The surface covered by the binder, on an SDR family NAD(P)-dependent oxidoreductase from Syntrophales, comprised a largely hydrophobic helix face, the edge of a neighbouring β-strand and a loop near the N-terminus. All structures and binding outcomes described here were computed rather than measured.

The target sequence, possibly one domain of the protein, was: MEPLSGKNILITGAGSGIGRLMAHYFADEKAHVALVDINEQAAKSVTREISSRNVRASYYLCNIAESEAVAQTADRIRRNFGAVDVLANNAGTVVANRSSILPSKKCNEP

The starting minibinder, of 73 residues, was: DVKFPPEVELRIFKDGKEVKPFPIKSLEALEVPKSEIEEAKRLAKSAKELIELYEILFAKYFVKFVKKEVALL

Structure prediction before any mutation:
């Protein structure tokens, strides 16, 4: 059974740590992955790492401290990547300013 | 003593509507097999290495958890 195949997964904090590892495990399940991080190069690097699995992967720079940037990024993801089936909002062991990645409810809207 | 409480908010949507929020706060909430947790403790040579092994377990079983929940929809 392939329940995640073709699903659109959005991961925040995806450029490092657990977020990066989740991106790899989701891609192993043939899910499509949208990678959001404040560090654009890290998100881009993870996108490249998982491209070999023939899944859709795209990265987005989002500074969640800026509410208009959050709204614009959500719109871009919806238009370019598609409707989000699963959101993994990763607030774990990141630095303090990234630990507030949850302050905007707008990042959680499909 | 190593603290490893990653907090990942899981939200799953069906037809654009959120069906259930899942605040995942522990390896136990993901039902990681106790044997794999104990093996990580035996293999780790430092607190840093234990954290790295726990991150792998968390991510692996997070995705297995999501897979199981999506299959039920």
């Amino acid at each position: 059974m392939e329940p995640l195949s073709g699903k659109n997964i959005l991961i925040t904090g995806a450029g490092s740590g657990i977020g990066r590892l989740m991106a790899h495990y989701f891609a192993d399940e043939k899910a499509h992955v949208a990678l959001v991080d404040i560090n654009e190069q890290a998100a881009k690097s993870v996108t490249r790492e998982i491209s070999s699995r023939n899944v859709r992967a795209s990265y987005y720079l989002c500074n969640i401290a800026e509410s208009e940037a959050v709204a614009q990024t959500a719109d871009r993801i919806r238009r370019n990547f598609g409707a989000v089936d699963v959101l993994a909002n990763n607030a774990g062991t990141v630095v303090a300013n990234r630990s507030s990645i949850l302050p905007s409810k707008k990042c959680n809207e499909p | 003593d190593v603290k490893f409480p990653p907090e990942v908010e899981l939200r799953i949507f069906k037809d654009g509507k959120e069906v259930k929020p899942f605040p995942i706060k522990s390896l136990e909430a993901l039902e990681v097999p106790k044997s794999e947790i104990e093996e990580a403790k035996r293999l780790a040579k430092s607190a840093k290495e234990l954290i790295e092994l726990y991150e792998i377990l968390f991510a692996k079983y997070f995705v297995k958890f999501v897979k199981k929940e999506v299959a039920l929809l």

The binder's first strand paired with the target's strand edge, with backbone hydrogen bonds from Glu9, Arg11 and Phe13 to target Asn89, Leu87 and Asp85, respectively. Its second helix lay across target Ile18, Leu21, Met22, Tyr25 and Phe26, and binder Lys67 formed a salt bridge with target Glu29. Each candidate derived from the best design so far, termed the parent sequence.

## Candidate 1

With E9F/I12V/F13I in place, the binder was predicted to roughly match the starting design. On its first strand, Phe9 added contact with target Asn97, Val12 remained marginal, and Ile13 exchanged target Pro110 for Pro103. The backbone hydrogen bonds survived, which may explain the tolerance of such different side chains. The parent sequence was retained.

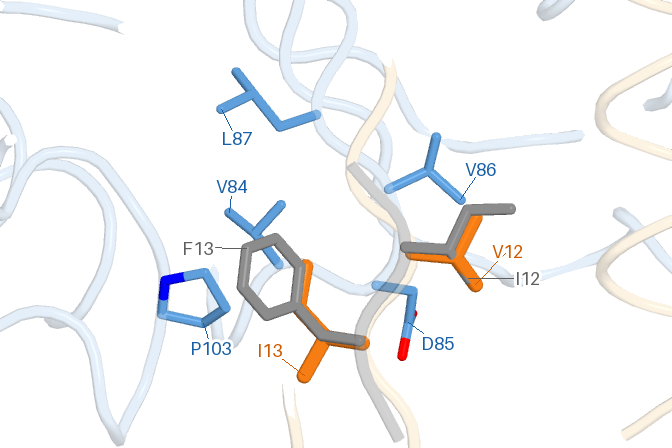
F13I and I12V near target Asp85, Val86 and Pro103, with the old binder laid onto the new pose, old side chains gray, new ones orange and target residues blue. Each close-up shows one of several predicted models, with close polar atoms joined by dashes; some don't hold up in repeat predictions, and the text doesn't count them.

## Candidate 2

In the I12L/K14R/E55K variant, the predicted interaction with the target was strengthened. Where binder Ile12 had only grazed target Asp85, Leu12 rested against target Val86, a hydrophobic pairing that plausibly helped, although its effect was not isolated. Binder Arg14 made no lasting contact, helical Lys55 still met target Ile18, and binder Arg11 gained a hydrogen bond to the backbone of target Ser99. This candidate became the parent sequence.

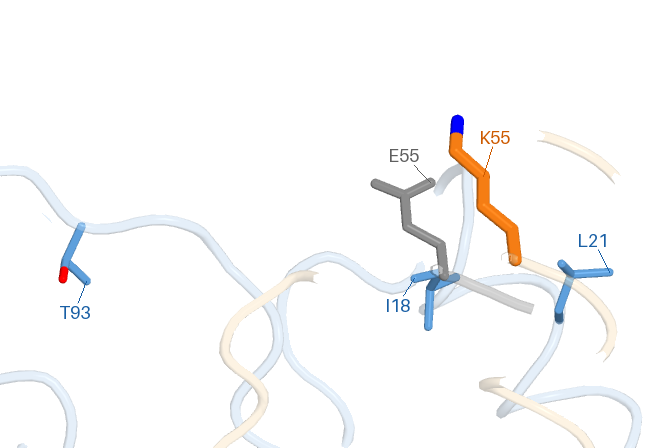
E55K beside target Ile18, Leu21 and Thr93.

## Candidate 3

Introducing L43K/V66A into the binder increased its predicted affinity. Position 43, in its first helix, made no stable target contact before or after. In its second helix, Ala66 kept target Phe26 but no longer reached Val86. Contacts were also lost elsewhere, including the hydrogen bond to target Ser99, so the contacts did not explain the improvement. Both substitutions were carried forward.

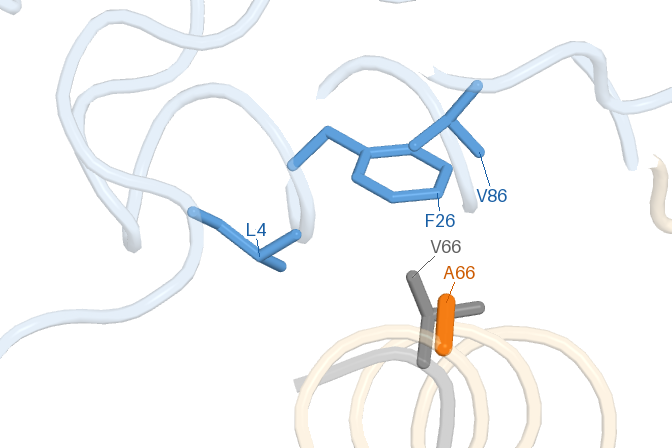
V66A among target Leu4, Phe26 and Val86.

## Candidate 4

With P6I/L10A in place, the binder was predicted to fall far short of the parent sequence. In the binder's N-terminal loop, Ile6 engaged target Ile18 more fully than proline had, while Ala10 on the strand lost leucine's faint contact with target Val86. These small changes hardly accounted for the decline; proline's rigidity or leucine's shape may have supported the binder's own fold.

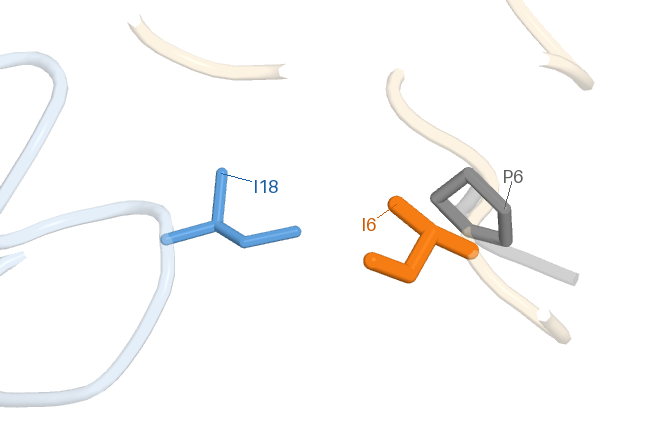
P6I next to target Ile18.

## Candidate 5

In the A59Y/K60M variant, the modelled interaction was greatly weakened. Binder Ala59 had sat against target Leu21, Met22 and Tyr25. Tyrosine additionally reached target Ile18, but binder Phe4 and Phe58 both lost that residue, suggesting that the large ring crowded a close junction between helices. Binder Met60 retained lysine's contact with target Tyr25, though it could also have contributed.

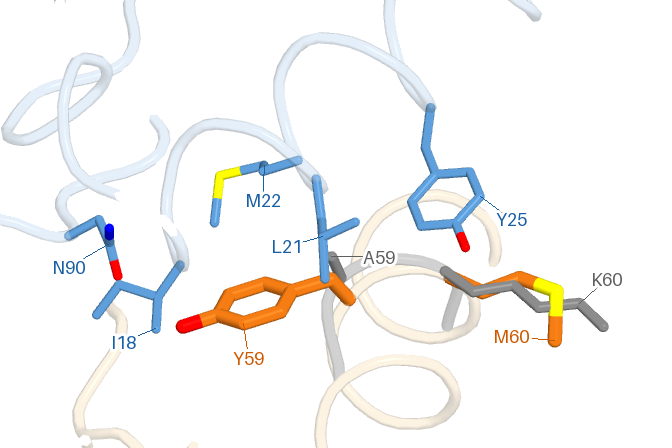
A59Y and K60M facing target Ile18, Leu21, Met22 and Tyr25.

## Candidate 6

Introducing E9N/L12I decreased the binder's computed affinity. Its Asn9 preserved the backbone bond to target Asn89, but Ile12 gave up target Val86 and merely brushed Asp85. Binder Val8 also lost target Met22. The change at position 12 mirrored candidate 2 and suggested that leucine, branching farther from the backbone, reached the target strand more readily than isoleucine.

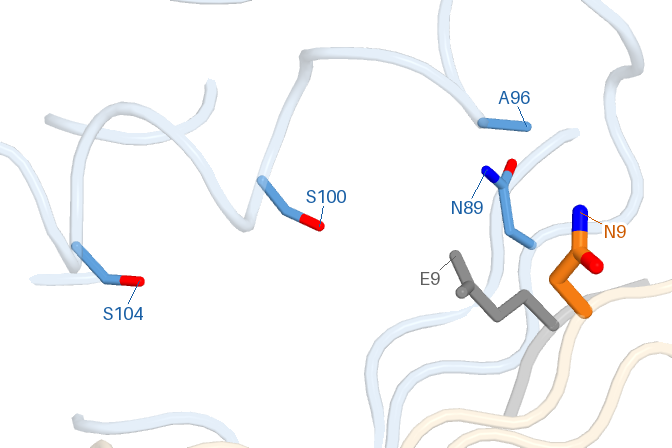
E9N with target Asn89, Ala96, Ser100 and Ser104.

## Candidate 7

With F4W/E9Y/L10I in place, the binder was predicted to underperform the parent sequence by a wide margin. On its strand, Tyr9 gained target Asn97 and Ile10 settled against target Val86. However, Trp4 in its loop scarcely reached target Ile18, which phenylalanine had covered, and binder Val8 lost target Met22. Added strand contacts apparently could not offset poorer coverage of the hydrophobic helix.

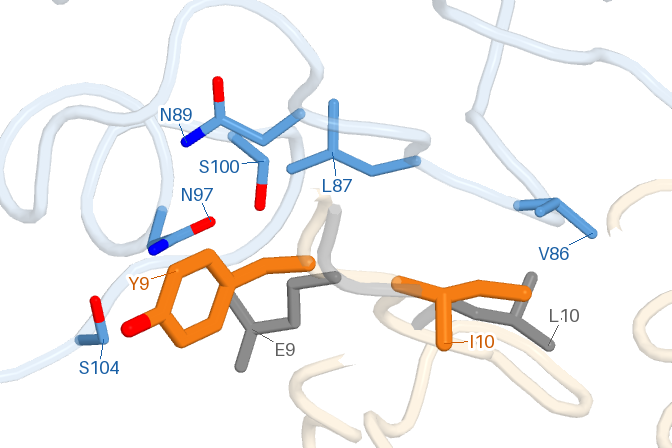
E9Y and L10I alongside target Val86, Leu87, Asn89 and Asn97.

## Candidate 8

In the E7K/E9Q variant, the predicted interaction was essentially preserved. Binder loop position 7 stayed at the fringe of target Asn89 and Asn90, and binder Gln9 maintained the backbone bond to target Asn89. Neither glutamate had formed a salt bridge with the target, so their charges were probably dispensable. The substitutions were not adopted.

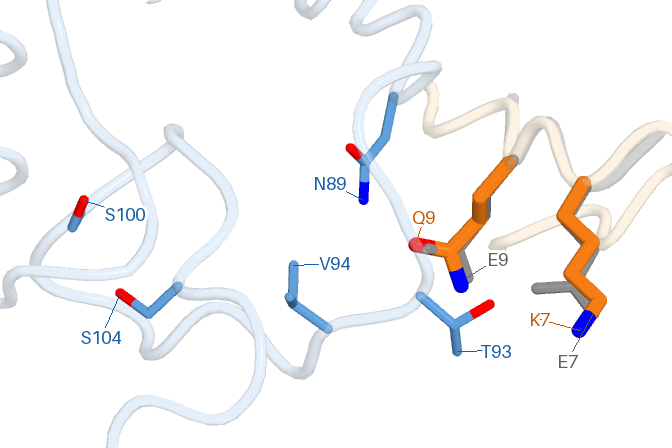
E9Q and E7K near target Asn89, Thr93 and Val94.

## Candidate 9

Introducing F4Y/R11K/K55L lowered the expected affinity. Binder Lys11 held target Leu87 as arginine had. The losses centred on target Ile18, which binder Tyr4 no longer touched consistently and binder Leu55 only skimmed, although binder Pro6 moved against it. A hydroxyl at position 4 may have suited this nonpolar patch poorly, but the substitutions were not separated.

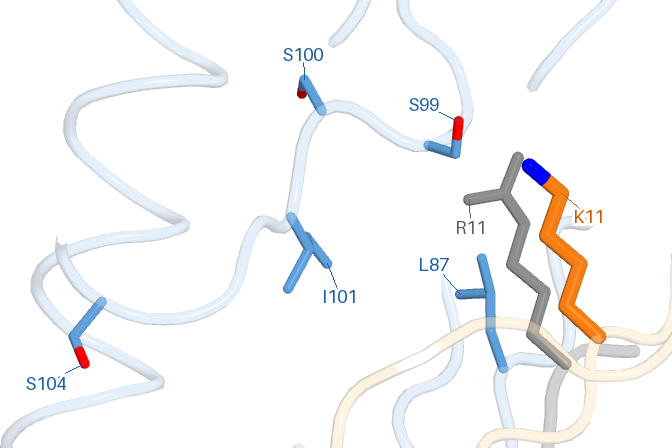
R11K beside target Leu87, Ser99 and Ile101.

## Candidate 10

With F13D/V70A in place, the binder was modelled as binding less well than the parent sequence. Its Asp13 kept the backbone bond to target Asp85 but lost the ring's packing against target Asp85 and Asn108, and brought like charges together. Near the end of the binder's second helix, Ala70 retained target Pro3 but lost Leu4. Repulsion or reduced burial could each have been responsible.

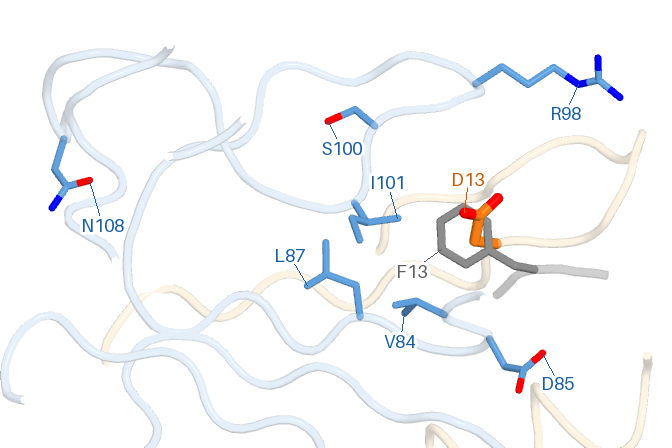
F13D with target Asp85, Leu87 and Asn108.

## Candidate 11

In the V8Q/E9L/A66I variant, the computed interaction was much weaker. Binder Gln8 gained a hydrogen bond to target Asn90 but abandoned Met22, and binder Phe4 lost target Ile18. Binder Leu9 kept the strand pairing, while Ile66 added target Val86. A polar group at a hydrophobic site was one plausible cause; bulk at position 66 was another, consistent with candidate 3.

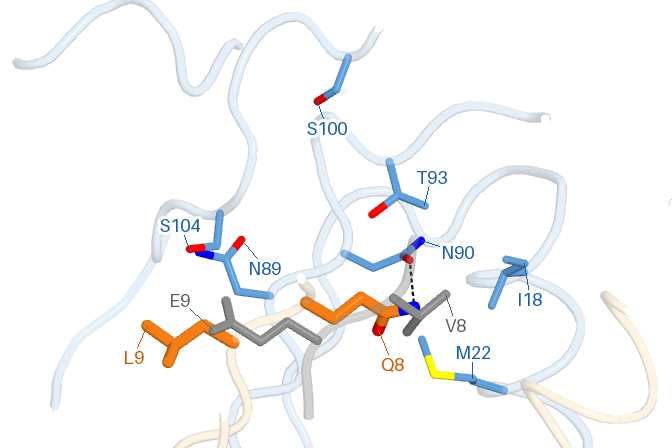
V8Q and E9L near target Ile18, Met22, Asn89 and Asn90.

## Candidate 12

Introducing R11F/F58Y reduced the predicted affinity. On the binder's strand, Phe11 kept the backbone bond and packing with target Leu87 and added target Arg98. On its helix, Tyr58 met target Ile18 as phenylalanine had. Binder Phe13 also gained partners, leaving the decline unexplained by the contacts.

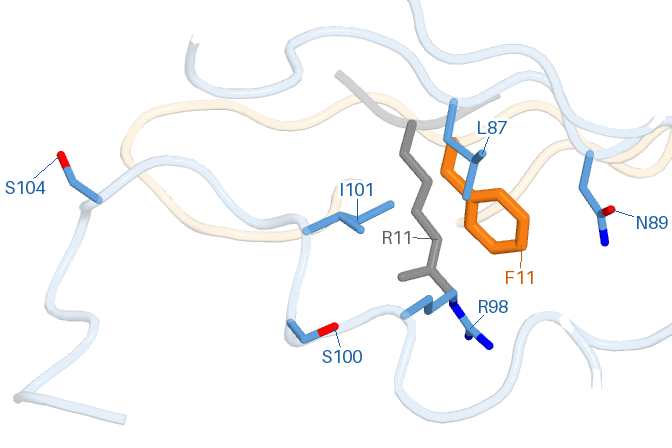
R11F among target Leu87, Asn89 and Arg98.

## Candidate 13

With E7K/F62Y/K67P in place, the binder was predicted to fare far worse than the parent sequence, and it could not be placed reliably on the target. Binder Phe62 had nestled among target Met22, Phe26 and Ala88, where a hydroxyl might be costly to bury. Proline at binder position 67 would remove the salt bridge to target Glu29 and probably distort the helix. E7K, tolerated in candidate 8, was the least likely cause.

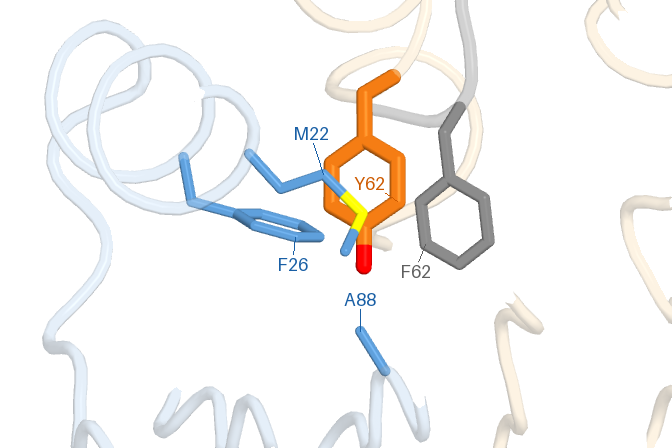
F62Y with target Met22, Phe26 and Ala88, the variant laid onto the earlier design's pose.

## Candidate 14

In the R11T/L12I/F13H variant, the modelled interaction was weakened. The binder's strand kept its backbone bonds, and its Thr11 still lay against target Leu87. However, binder Ile12 again drew back from target Val86, and binder His13 lost target Asn108. Strand pairing thus seemed to benefit from well-fitted hydrophobic side chains.

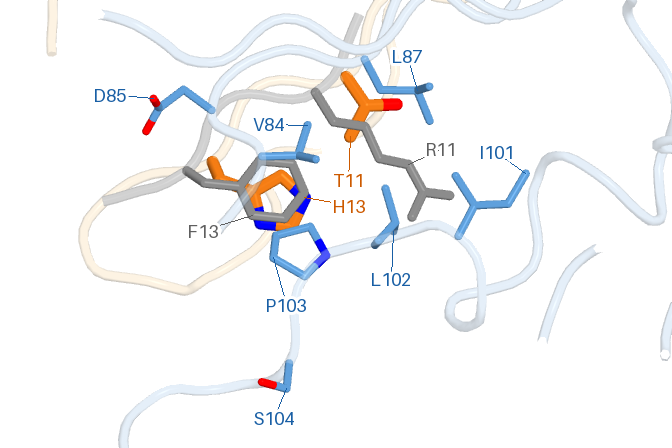
R11T and F13H alongside target Val84, Asp85 and Leu87.

## Candidate 15

Introducing L12N/V63I sharply decreased the computed affinity. Polar Asn12 on the binder's strand made only glancing contact with target Asp85 and Val86, forfeiting leucine's hydrophobic fit. On its helix, Ile63 kept target Tyr25 and Phe26 and added Met22. The loss of leucine fitted earlier results, although crowding by the larger helical residue could not be excluded.

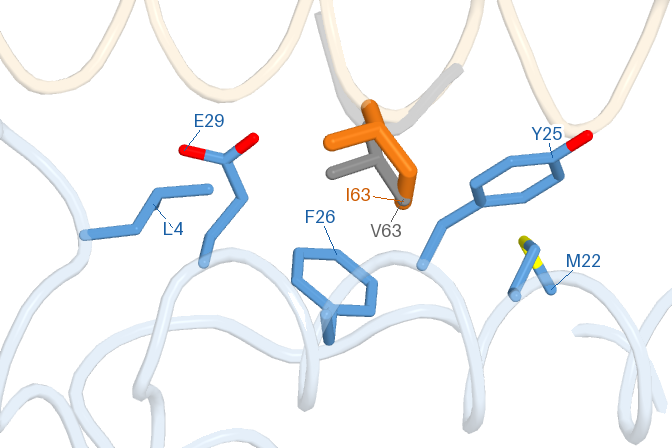
V63I facing target Met22, Tyr25 and Phe26.

## Candidate 16

With F62L/A66G in place, the binder was expected to underperform the parent sequence. Its Leu62 retained target Met22 but lost Phe26 and Ala88, and its Gly66 also relinquished target Phe26. Binder Phe4 and Val8 lost their contacts with the target helix as well. The smaller residues probably left the hydrophobic surface underfilled, and glycine may have destabilised the binder's helix.

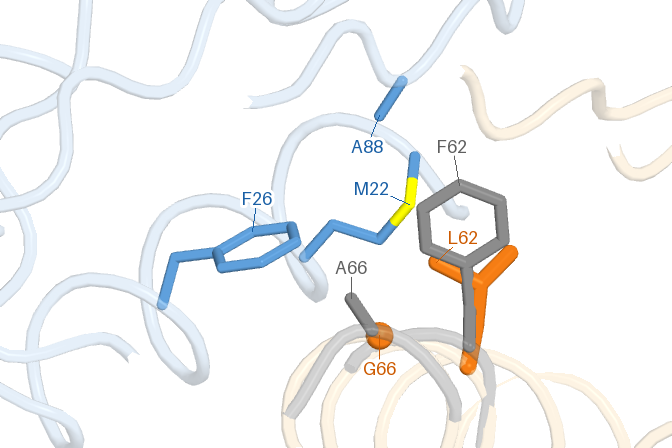
F62L and A66G near target Met22, Phe26 and Ala88.

## The resulting design

The best design overall was candidate 3, which carried I12L/K14R/L43K/E55K/V66A. It was predicted to bind better than the starting design, and its interface was modelled with confidence.

Its sequence was: DVKFPPEVELRLFRDGKEVKPFPIKSLEALEVPKSEIEEAKRKAKSAKELIELYKILFAKYFVKFAKKEVALL

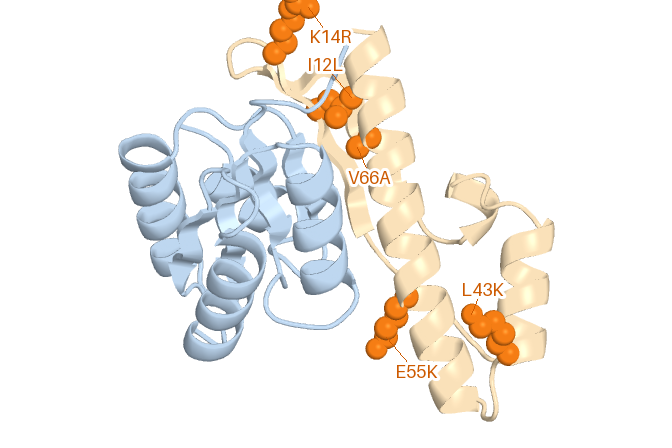
The whole final complex, with the target pale blue, the binder pale orange and side chains that differ from the start as orange spheres.

Because substitutions were always made in groups, preferences at single positions remained inferences. The predictions favoured a binder strand paired through its backbone at positions 9, 11 and 13, with valine at 8 against target Met22 and leucine at 12 against target Val86. Binder position 13 suited a hydrophobic residue, whereas positions 7 and 9 tolerated loss of their negative charge. Every candidate replacing binder Leu10 or Arg11 fared worse, for unclear reasons.

Against the target helix, the predictions favoured phenylalanine at binder positions 4, 58 and 62, alanine at 59 and 66, and valine at 63, with Lys67 reaching target Glu29 and Val70 covering target Pro3 and Leu4. They disfavoured tyrosine in place of those phenylalanines, bulk at 59 or 66, polar residues at 8, 12 or 13, and proline or glycine within the binder's second helix.